Engineer: The target is L-rhamnose mutarotase from a Chloroflexota bacterium, an enzyme that interconverts the two ring forms of the sugar L-rhamnose. The sequence may cover only one domain. The binder is a nanobody, numbered here sequentially along its chain.

Target sequence: MAMHSAGPYMLKEWNTSMQRIAFALPIKPDRVDEYRRTHAAVWEELQEENTRAGIRNFSVFLFGHHAIGYLECDDWDRAGAYLDASDVQARWQALHEDILDVDTASGLVPLEMLEPVFYQE

Starting nanobody: QVQLVESGGGLVQPGGSLRLSCAASGFDLDKKYVYWVRQAPGKGPEWLSHMGNFGDNAKYTDSVKGRFTISRDNAKNTLYLQMNSLKPDDTAVYYCVASGFYSPGRYYWGQGTQVTVSS

The predicted pose of the binder on its target:
Amino acid sequence: MAMHSAGPYMLKEWNTSMQRIAFALPIKPDRVDEYRRTHAAVWEELQEENTRAGIRNFSVFLFGHHAIGYLECDDWDRAGAYLDASDVQARWQALHEDILDVDTASGLVPLEMLEPVFYQE
Amino acid sequence: QVQLVESGGGLVQPGGSLRLSCAASGFDLDKKYVYWVRQAPGKGPEWLSHMGNFGDNAKYTDSVKGRFTISRDNAKNTLYLQMNSLKPDDTAVYYCVASGFYSPGRYYWGQGTQVTVSS
């Protein structure tokens, strides 16, 4: 492929950074209804924080006792760092402390990044 | 930049107690998942205890439950592990570990502090 020999030598402009991010969160099997309830009324303040982090087109789906999130952003490392420093996010996560299914022995935070395998525009 | 520094390790007799400290800088402890992890000679890491970034609920593995207590002091940005009823099998290097909720796979580790339980 002759990428750099084709018209756009303006690599700064050619380097589109839009990322599509999907993740899974395990929910305690007996707390799925509570998770649904909190997400029926997501705080406006939280939605504003997600926007400030550069997040767009954010959807959350339930599959069994997992929440599946999908979002778009230009720089997920920056967006994630912004949210990890946010007091609003911390309060939202505290609300879910006993809802999410965290396993100490695995050494994992509950958020699992999903591997993309296909995209069509 | 995130930095974690453990202290309080040492030599102790079986049945004794130690209190480990982990001083954090570059982030707020109450916004991170925080862990105590140990590694004995020739063995893989064992994740002992954690607190989430949501509150003060502590979780433990069965091997230390009832003997070890994780806690934190947000004013000092410091995580603690109180270890009671120590056994020779508790001999290991103990690490303080932190991770952000939205940064899975990025774990910050301290340098470790040696705990030796021997008569």

Where does the nanobody sit, and how sure is any of this?

Analyst: It sits on a surface built from helices, two strand residues (Phe23 and Leu25) and several loops. Target Trp76, Leu83 and Leu111 offer greasy surface, while target Asp84, Asp87, Glu97 and Asp98 add negative charge. The structures and binding effects discussed here are all computed, and only experiments could confirm them. "Above" and "below" refer to predicted binding against the baseline, the best design so far.

Engineer: The first mutant joins G55S in CDR2 with G100T in CDR3. What do those glycines do?

Analyst: Little directly. The binder's Gly55 lies lightly against target Glu97, and its Gly100 grazes target Asp84 and Val109. The double mutant scores far below the baseline, which stays unchanged. The model gives no trustworthy placement for it, so new contacts can't be read. Perhaps the added bulk at one or both glycines fits poorly, but the pair can't be separated.

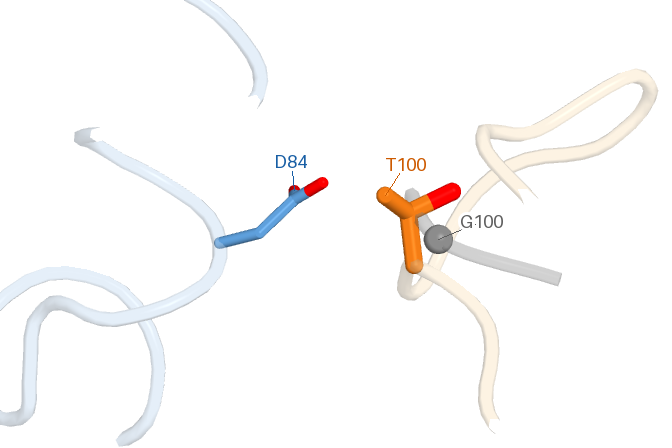
Close-up of G100T beside target Asp84, with the old side chain in gray, the new one in orange and the target's residues in blue. Each close-up shows one of several predicted models, with close polar atoms joined by dashes; the text counts only contacts that most of the models share.

Engineer: Next is S103G alone, in CDR3.

Analyst: The binder's Ser103 hydrogen-bonds to target Asp84. Removing its side chain is predicted to diminish binding strongly, so Ser103 stays. The mutant's pose is too uncertain to list contacts, but glycine has no side chain to offer that acid, which probably contributes.

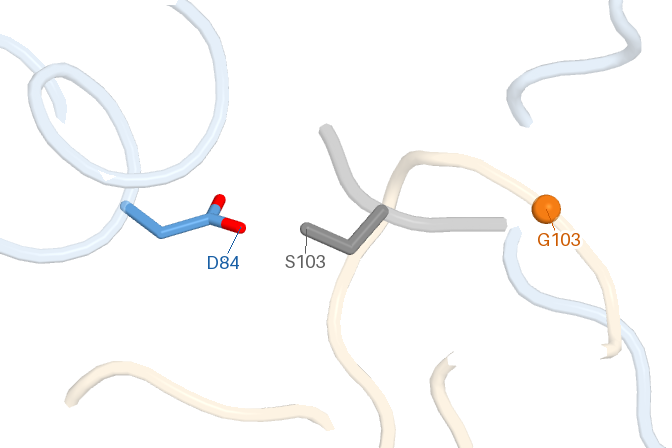
Close-up of S103G near target Asp84, with the mutant laid onto the earlier design's pose.

Engineer: What about N53Q in CDR2 together with S99G in CDR3?

Analyst: Binder Asn53 packs on target Gln93 and hydrogen-bonds to it, whereas binder Ser99 only brushes target Val109. This mutant also lands far below the baseline and is dropped. No dependable pose comes with it. Glutamine keeps the amide but is longer, so it may not fit the same space; the loss could equally come from S99G.

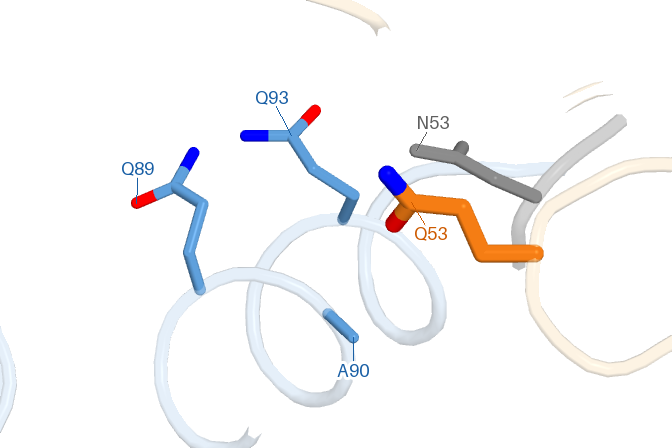
Close-up of N53Q near target Gln89, Ala90 and Gln93.

Engineer: Then K31W in CDR1 with F54L in CDR2?

Analyst: Binder Lys31 forms a salt bridge with target Asp87 and packs on it and on target Ala85. Binder Phe54 packs on target Ala94. Together the mutations are predicted to diminish binding, though less drastically than those before, and the baseline stands. The interface isn't modelled reliably. Tryptophan has no positive charge to pair with Asp87, a plausible part of the cost, but F54L may share the blame.

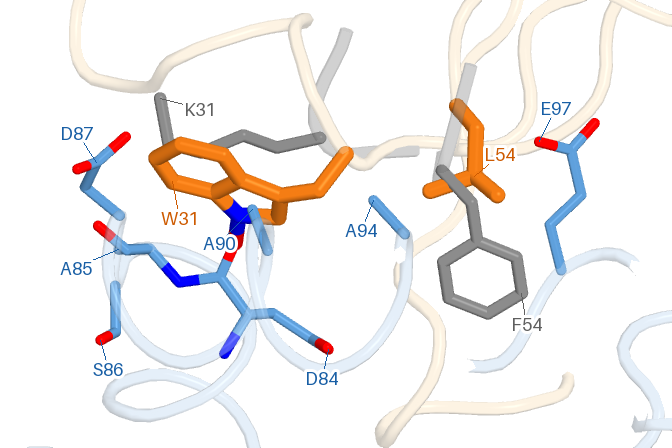
Close-up of K31W and F54L, with target Asp84, Ala85, Ser86, Asp87, Ala90, Ala94 and Glu97.

Engineer: Position 55 again, now G55Q, paired with S99R. Does more reach help?

Analyst: The residues being replaced make only slight contacts, Gly55 with target Glu97 and Ser99 with target Val109. The mutant scores below the baseline, so neither mutation is kept. Its binding pose remains unclear. Both new side chains are much larger than the old ones, and crowding is one possible reason, with no way to say which matters more.

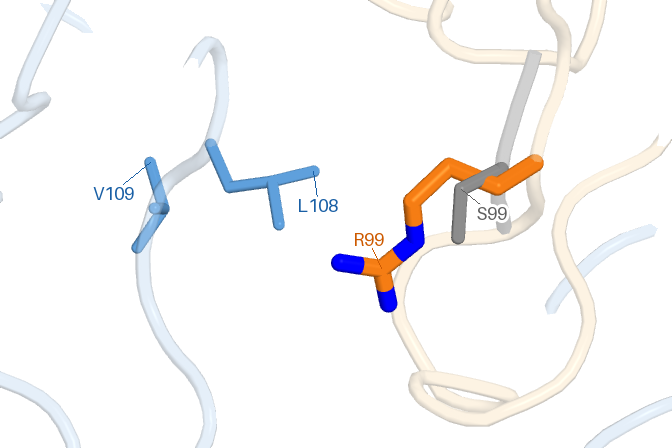
Close-up of S99R near target Leu108 and Val109.

Engineer: Consider F54S with Y102K. What is at stake at 102?

Analyst: A great deal of contact. Binder Tyr102, in CDR3, packs on target Trp76, Gly80, Leu83, Asp84, Gln89 and Leu111. Its side chain hydrogen-bonds to Gln89 and its backbone to Asp84. Phe54 again packs on target Ala94. The double mutant falls far below the baseline and is set aside. Its contacts can't be assigned with confidence, but both mutations remove an aromatic ring, and lysine is a poor substitute for one against greasy neighbors.

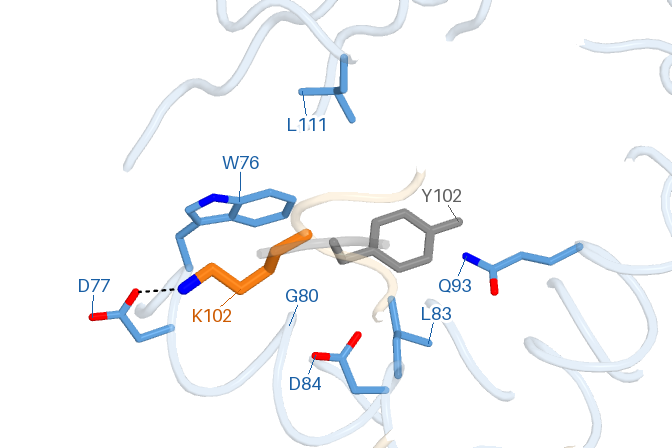
Close-up of Y102K among target Trp76, Asp77, Gly80, Leu83, Asp84, Gln93 and Leu111.

Engineer: Y102D comes next, alongside Y35P in CDR1.

Analyst: Binder Tyr35 packs on target Gly107, and Tyr102 fills the surface just described. Predicted binding drops sharply, leaving the baseline in place. There is no firm pose to inspect. Aspartate is small and negatively charged, and it would sit near target Asp84, so lost packing and repulsion are both plausible. Y35P may add its own harm.

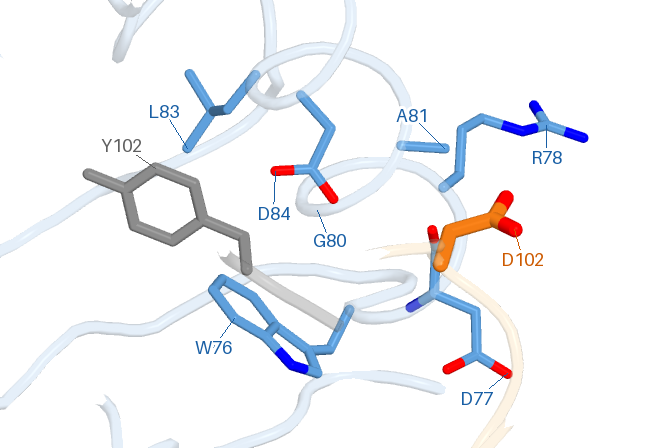
Close-up of Y102D near target Trp76, Asp77, Arg78, Gly80, Ala81, Leu83 and Asp84, with the mutant laid onto the earlier design's pose.

Engineer: Can we see position 102 by itself, with Y102S?

Analyst: Yes, this one isolates it. The same Tyr102 contacts are at risk, and nothing else changes. The mutant scores far below the baseline, so Tyr102 remains. Although the new interface is unresolved, serine is polar and small, with no ring to cover the target's greasy residues. That loss is the likeliest reason.

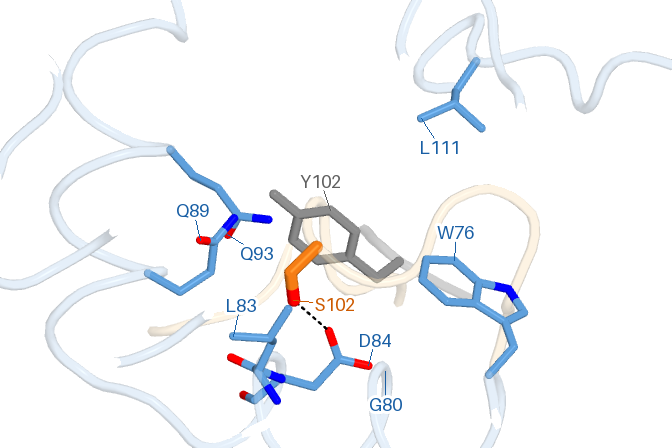
Close-up of Y102S with target Trp76, Gly80, Leu83, Asp84, Gln89, Gln93 and Leu111.

Engineer: Now Y33L in CDR1 and G100A in CDR3, a gentler change at 100.

Analyst: Binder Tyr33 packs on target Val109 and Pro110; Gly100 lightly meets target Asp84 and Val109. Even so, the pair is predicted to diminish binding by a wide margin, and the baseline is retained. The model doesn't settle on a pose. Leucine is greasy but lacks the aromatic ring, while alanine adds a little bulk; either could matter.

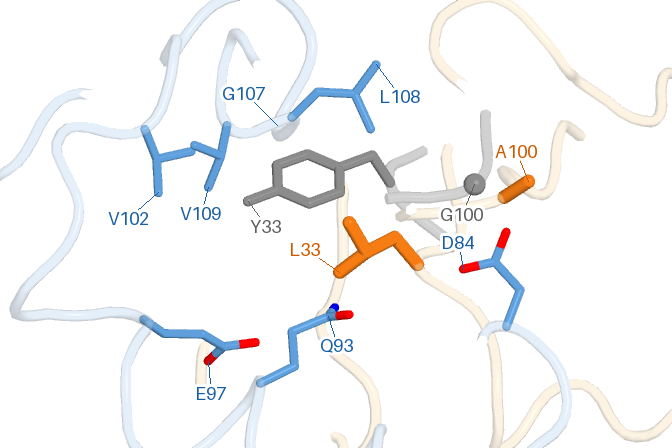
Close-up of Y33L and G100A near target Asp84, Gln93, Glu97, Val102, Gly107, Leu108 and Val109.

Engineer: Y102D returns, this time with Y35F. Is the milder partner enough to rescue it?

Analyst: Tyr35 still packs on target Gly107, and phenylalanine would keep its ring. Tyr102 has its broad contacts as before. The mutant nevertheless scores far below the baseline and is not carried forward. Its pose is again doubtful. The outcome fits the idea that a small acid suits this greasy, partly acidic spot badly, though Y35F also removes a hydroxyl.

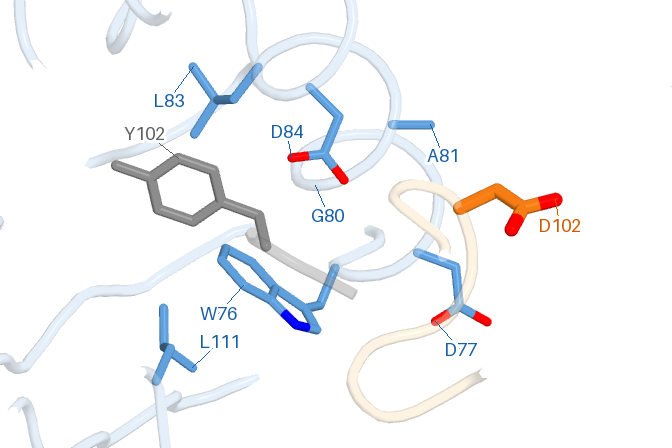
Close-up of Y102D near target Trp76, Asp77, Gly80, Ala81, Leu83, Asp84 and Leu111, with the mutant laid onto the earlier design's pose.

Engineer: Next, G100R with Y107I, both in CDR3.

Analyst: Gly100 makes light contact with target Asp84 and Val109. Binder Tyr107 uses its side chain to hydrogen-bond to the backbone of target Gly107 and Val109. A steep fall in predicted binding follows, and the baseline holds. No clear interface emerges. Isoleucine can't make those hydrogen bonds, and arginine is far bulkier than glycine, so both changes are suspects.

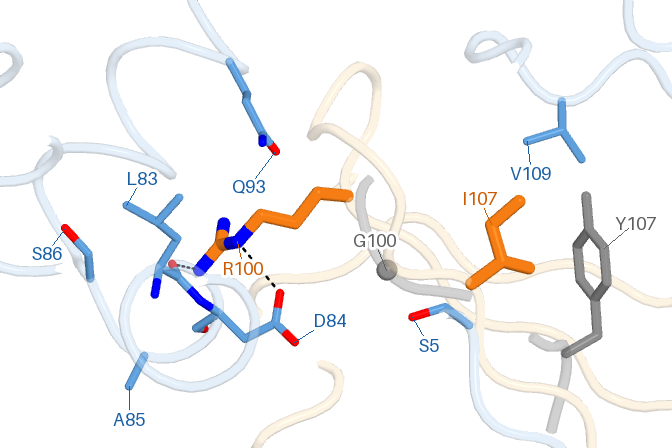
Close-up of G100R and Y107I with target Ser5, Leu83, Asp84, Ala85, Ser86, Gln93 and Val109.

Engineer: D56Y is a single mutation in CDR2. Asp56 sits near an acid, doesn't it?

Analyst: It does, lightly touching target Glu97. The mutant still scores below the baseline, so Asp56 is kept. Here the contacts are readable: Tyr56 packs on target Ala94, and the backbone of binder Gly52 gains a hydrogen bond to Glu97. Those look like improvements, so the contacts don't explain the decline.

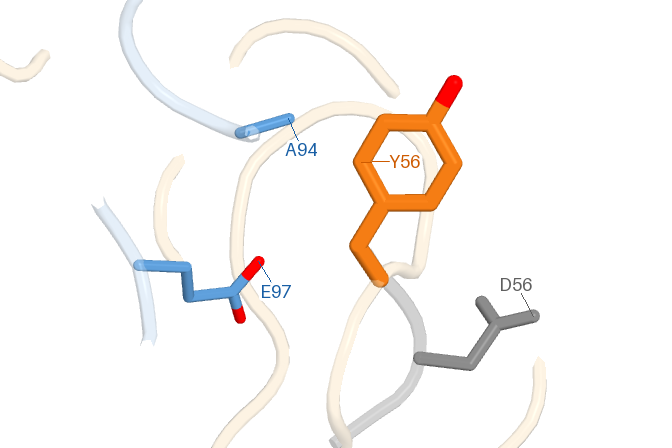
Close-up of D56Y near target Ala94 and Glu97.

Engineer: Back to Ser103, with S103Q instead of glycine.

Analyst: Ser103 starts with its hydrogen bond to target Asp84. This mutation is predicted to boost binding, and the baseline now carries Gln103. Oddly, Gln103 only skims target Ala81 and Asp84. Elsewhere, binder Tyr35 gains a hydrogen bond to the backbone of target Gly107, while binder Trp47 and Asn57 lose some packing. These mixed shifts don't account clearly for the gain, though glutamine, unlike glycine, does keep a polar side chain here.

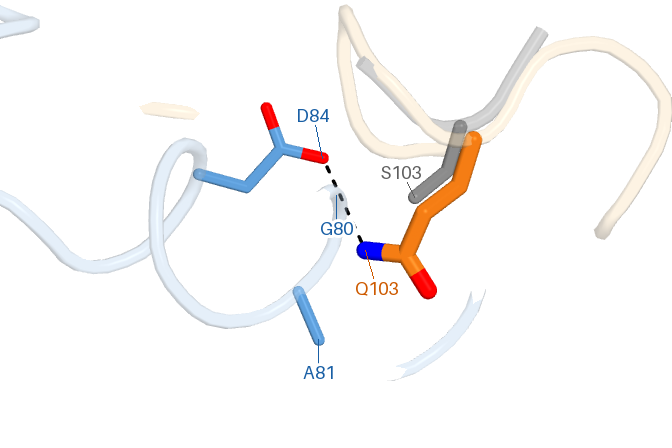
Close-up of S103Q near target Gly80, Ala81 and Asp84.

Engineer: On that baseline, try F54G with Y102W.

Analyst: Phe54 now packs on target Gln93 and Glu97, and Tyr102 keeps its wide contacts. The double mutant scores above the baseline and replaces it. Trp102 holds all of Tyr102's contacts, including both hydrogen bonds, and adds packing on target Phe23. Gly54 makes only faint contact with target Ala90 and Ala94. A larger aromatic surface at 102 is a reasonable explanation, but the effect of F54G is not isolated.

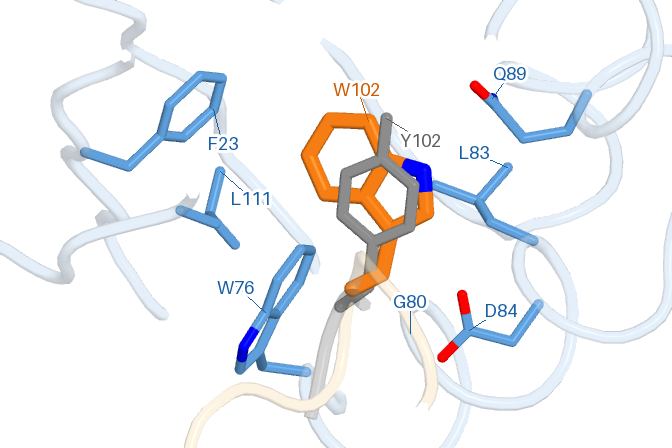
Close-up of Y102W with target Phe23, Trp76, Gly80, Leu83, Asp84, Gln89 and Leu111.

Engineer: Would another aromatic residue help next door, as P104Y?

Analyst: Binder Pro104 packs on target Leu111 and Met113. The mutant is predicted to diminish binding, so proline stays in the baseline. Tyr104 packs on the same two residues, yet binder Tyr33 loses packing on target Val102, and Trp47 loses it on target Ala105. The bulkier side chain may disturb its surroundings without adding contact of its own.

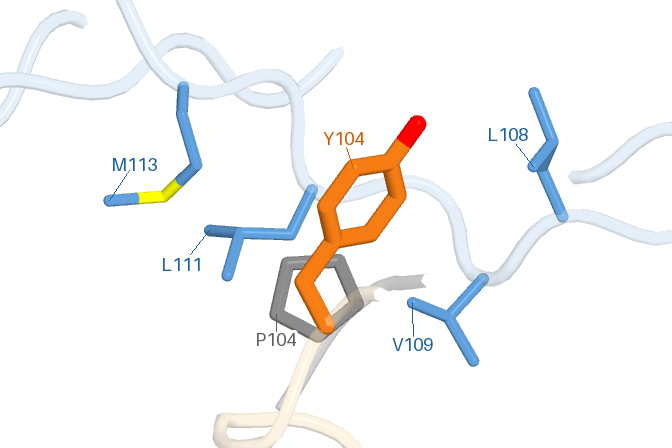
Close-up of P104Y near target Leu108, Val109, Leu111 and Met113.

Engineer: And N53P with G55S, both in CDR2?

Analyst: Asn53 currently packs on target Gln93, and Gly55 grazes target Ala94 and Glu97. This mutant scores far above the baseline and takes its place. Pro53 packs on target Ala90 as well as Gln93, and Ser55 hydrogen-bonds to Glu97. Binder Lys32 also gains a hydrogen bond to the backbone of target Asp84. A compact, greasy proline and a small hydroxyl both seem to suit their spots, but the two can't be credited separately.

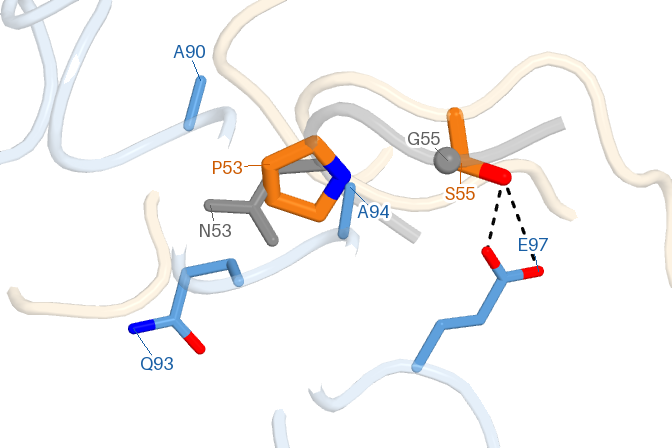
Close-up of N53P and G55S near target Ala90, Gln93, Ala94 and Glu97.

Engineer: So which design finishes best?

Analyst: That last one, carrying S103Q, F54G, Y102W, N53P and G55S. It is predicted to bind far better than the starting design, with a confidently modelled interface.

Final nanobody: QVQLVESGGGLVQPGGSLRLSCAASGFDLDKKYVYWVRQAPGKGPEWLSHMGPGSDNAKYTDSVKGRFTISRDNAKNTLYLQMNSLKPDDTAVYYCVASGFWQPGRYYWGQGTQVTVSS

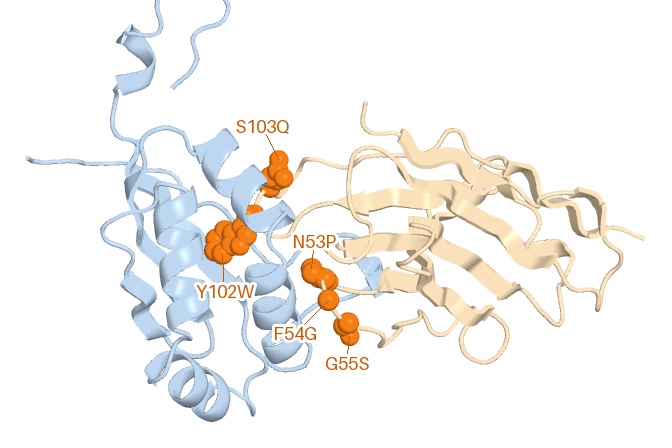
The whole final complex, with the target in pale blue, the nanobody in pale orange and the side chains that differ from the start as orange spheres.

Engineer: What does this target want from a binder?

Analyst: The predictions favor a large aromatic residue at 102, above all. It covers target Trp76, Leu83 and Leu111; serine alone there costs a lot, and the mutants with lysine or aspartate also do badly. Beside it, 103 favors a polar side chain over none, and 104 favors proline over tyrosine. Binder Phe101, never varied, packs on target Leu25, Leu100 and Pro110 and is worth keeping.

In CDR2, proline at 53 and serine at 55 work well together. Serine at 55 also appears in a poor mutant with G100T, so its partner matters. Asp56 is best left alone, for reasons the contacts don't show.

Around the edge, positive charge suits the target's acids: Lys31 pairs with Asp87, and Lys59 with Glu97 and Asp98. Tyrosines at 33, 35 and 107 look useful, but they were changed only alongside other residues, so that advice is tentative. The same doubt covers Gly100, where every larger residue tried came in a poor pair. Avoid small or acidic residues at 102, and be wary of bulk at 100.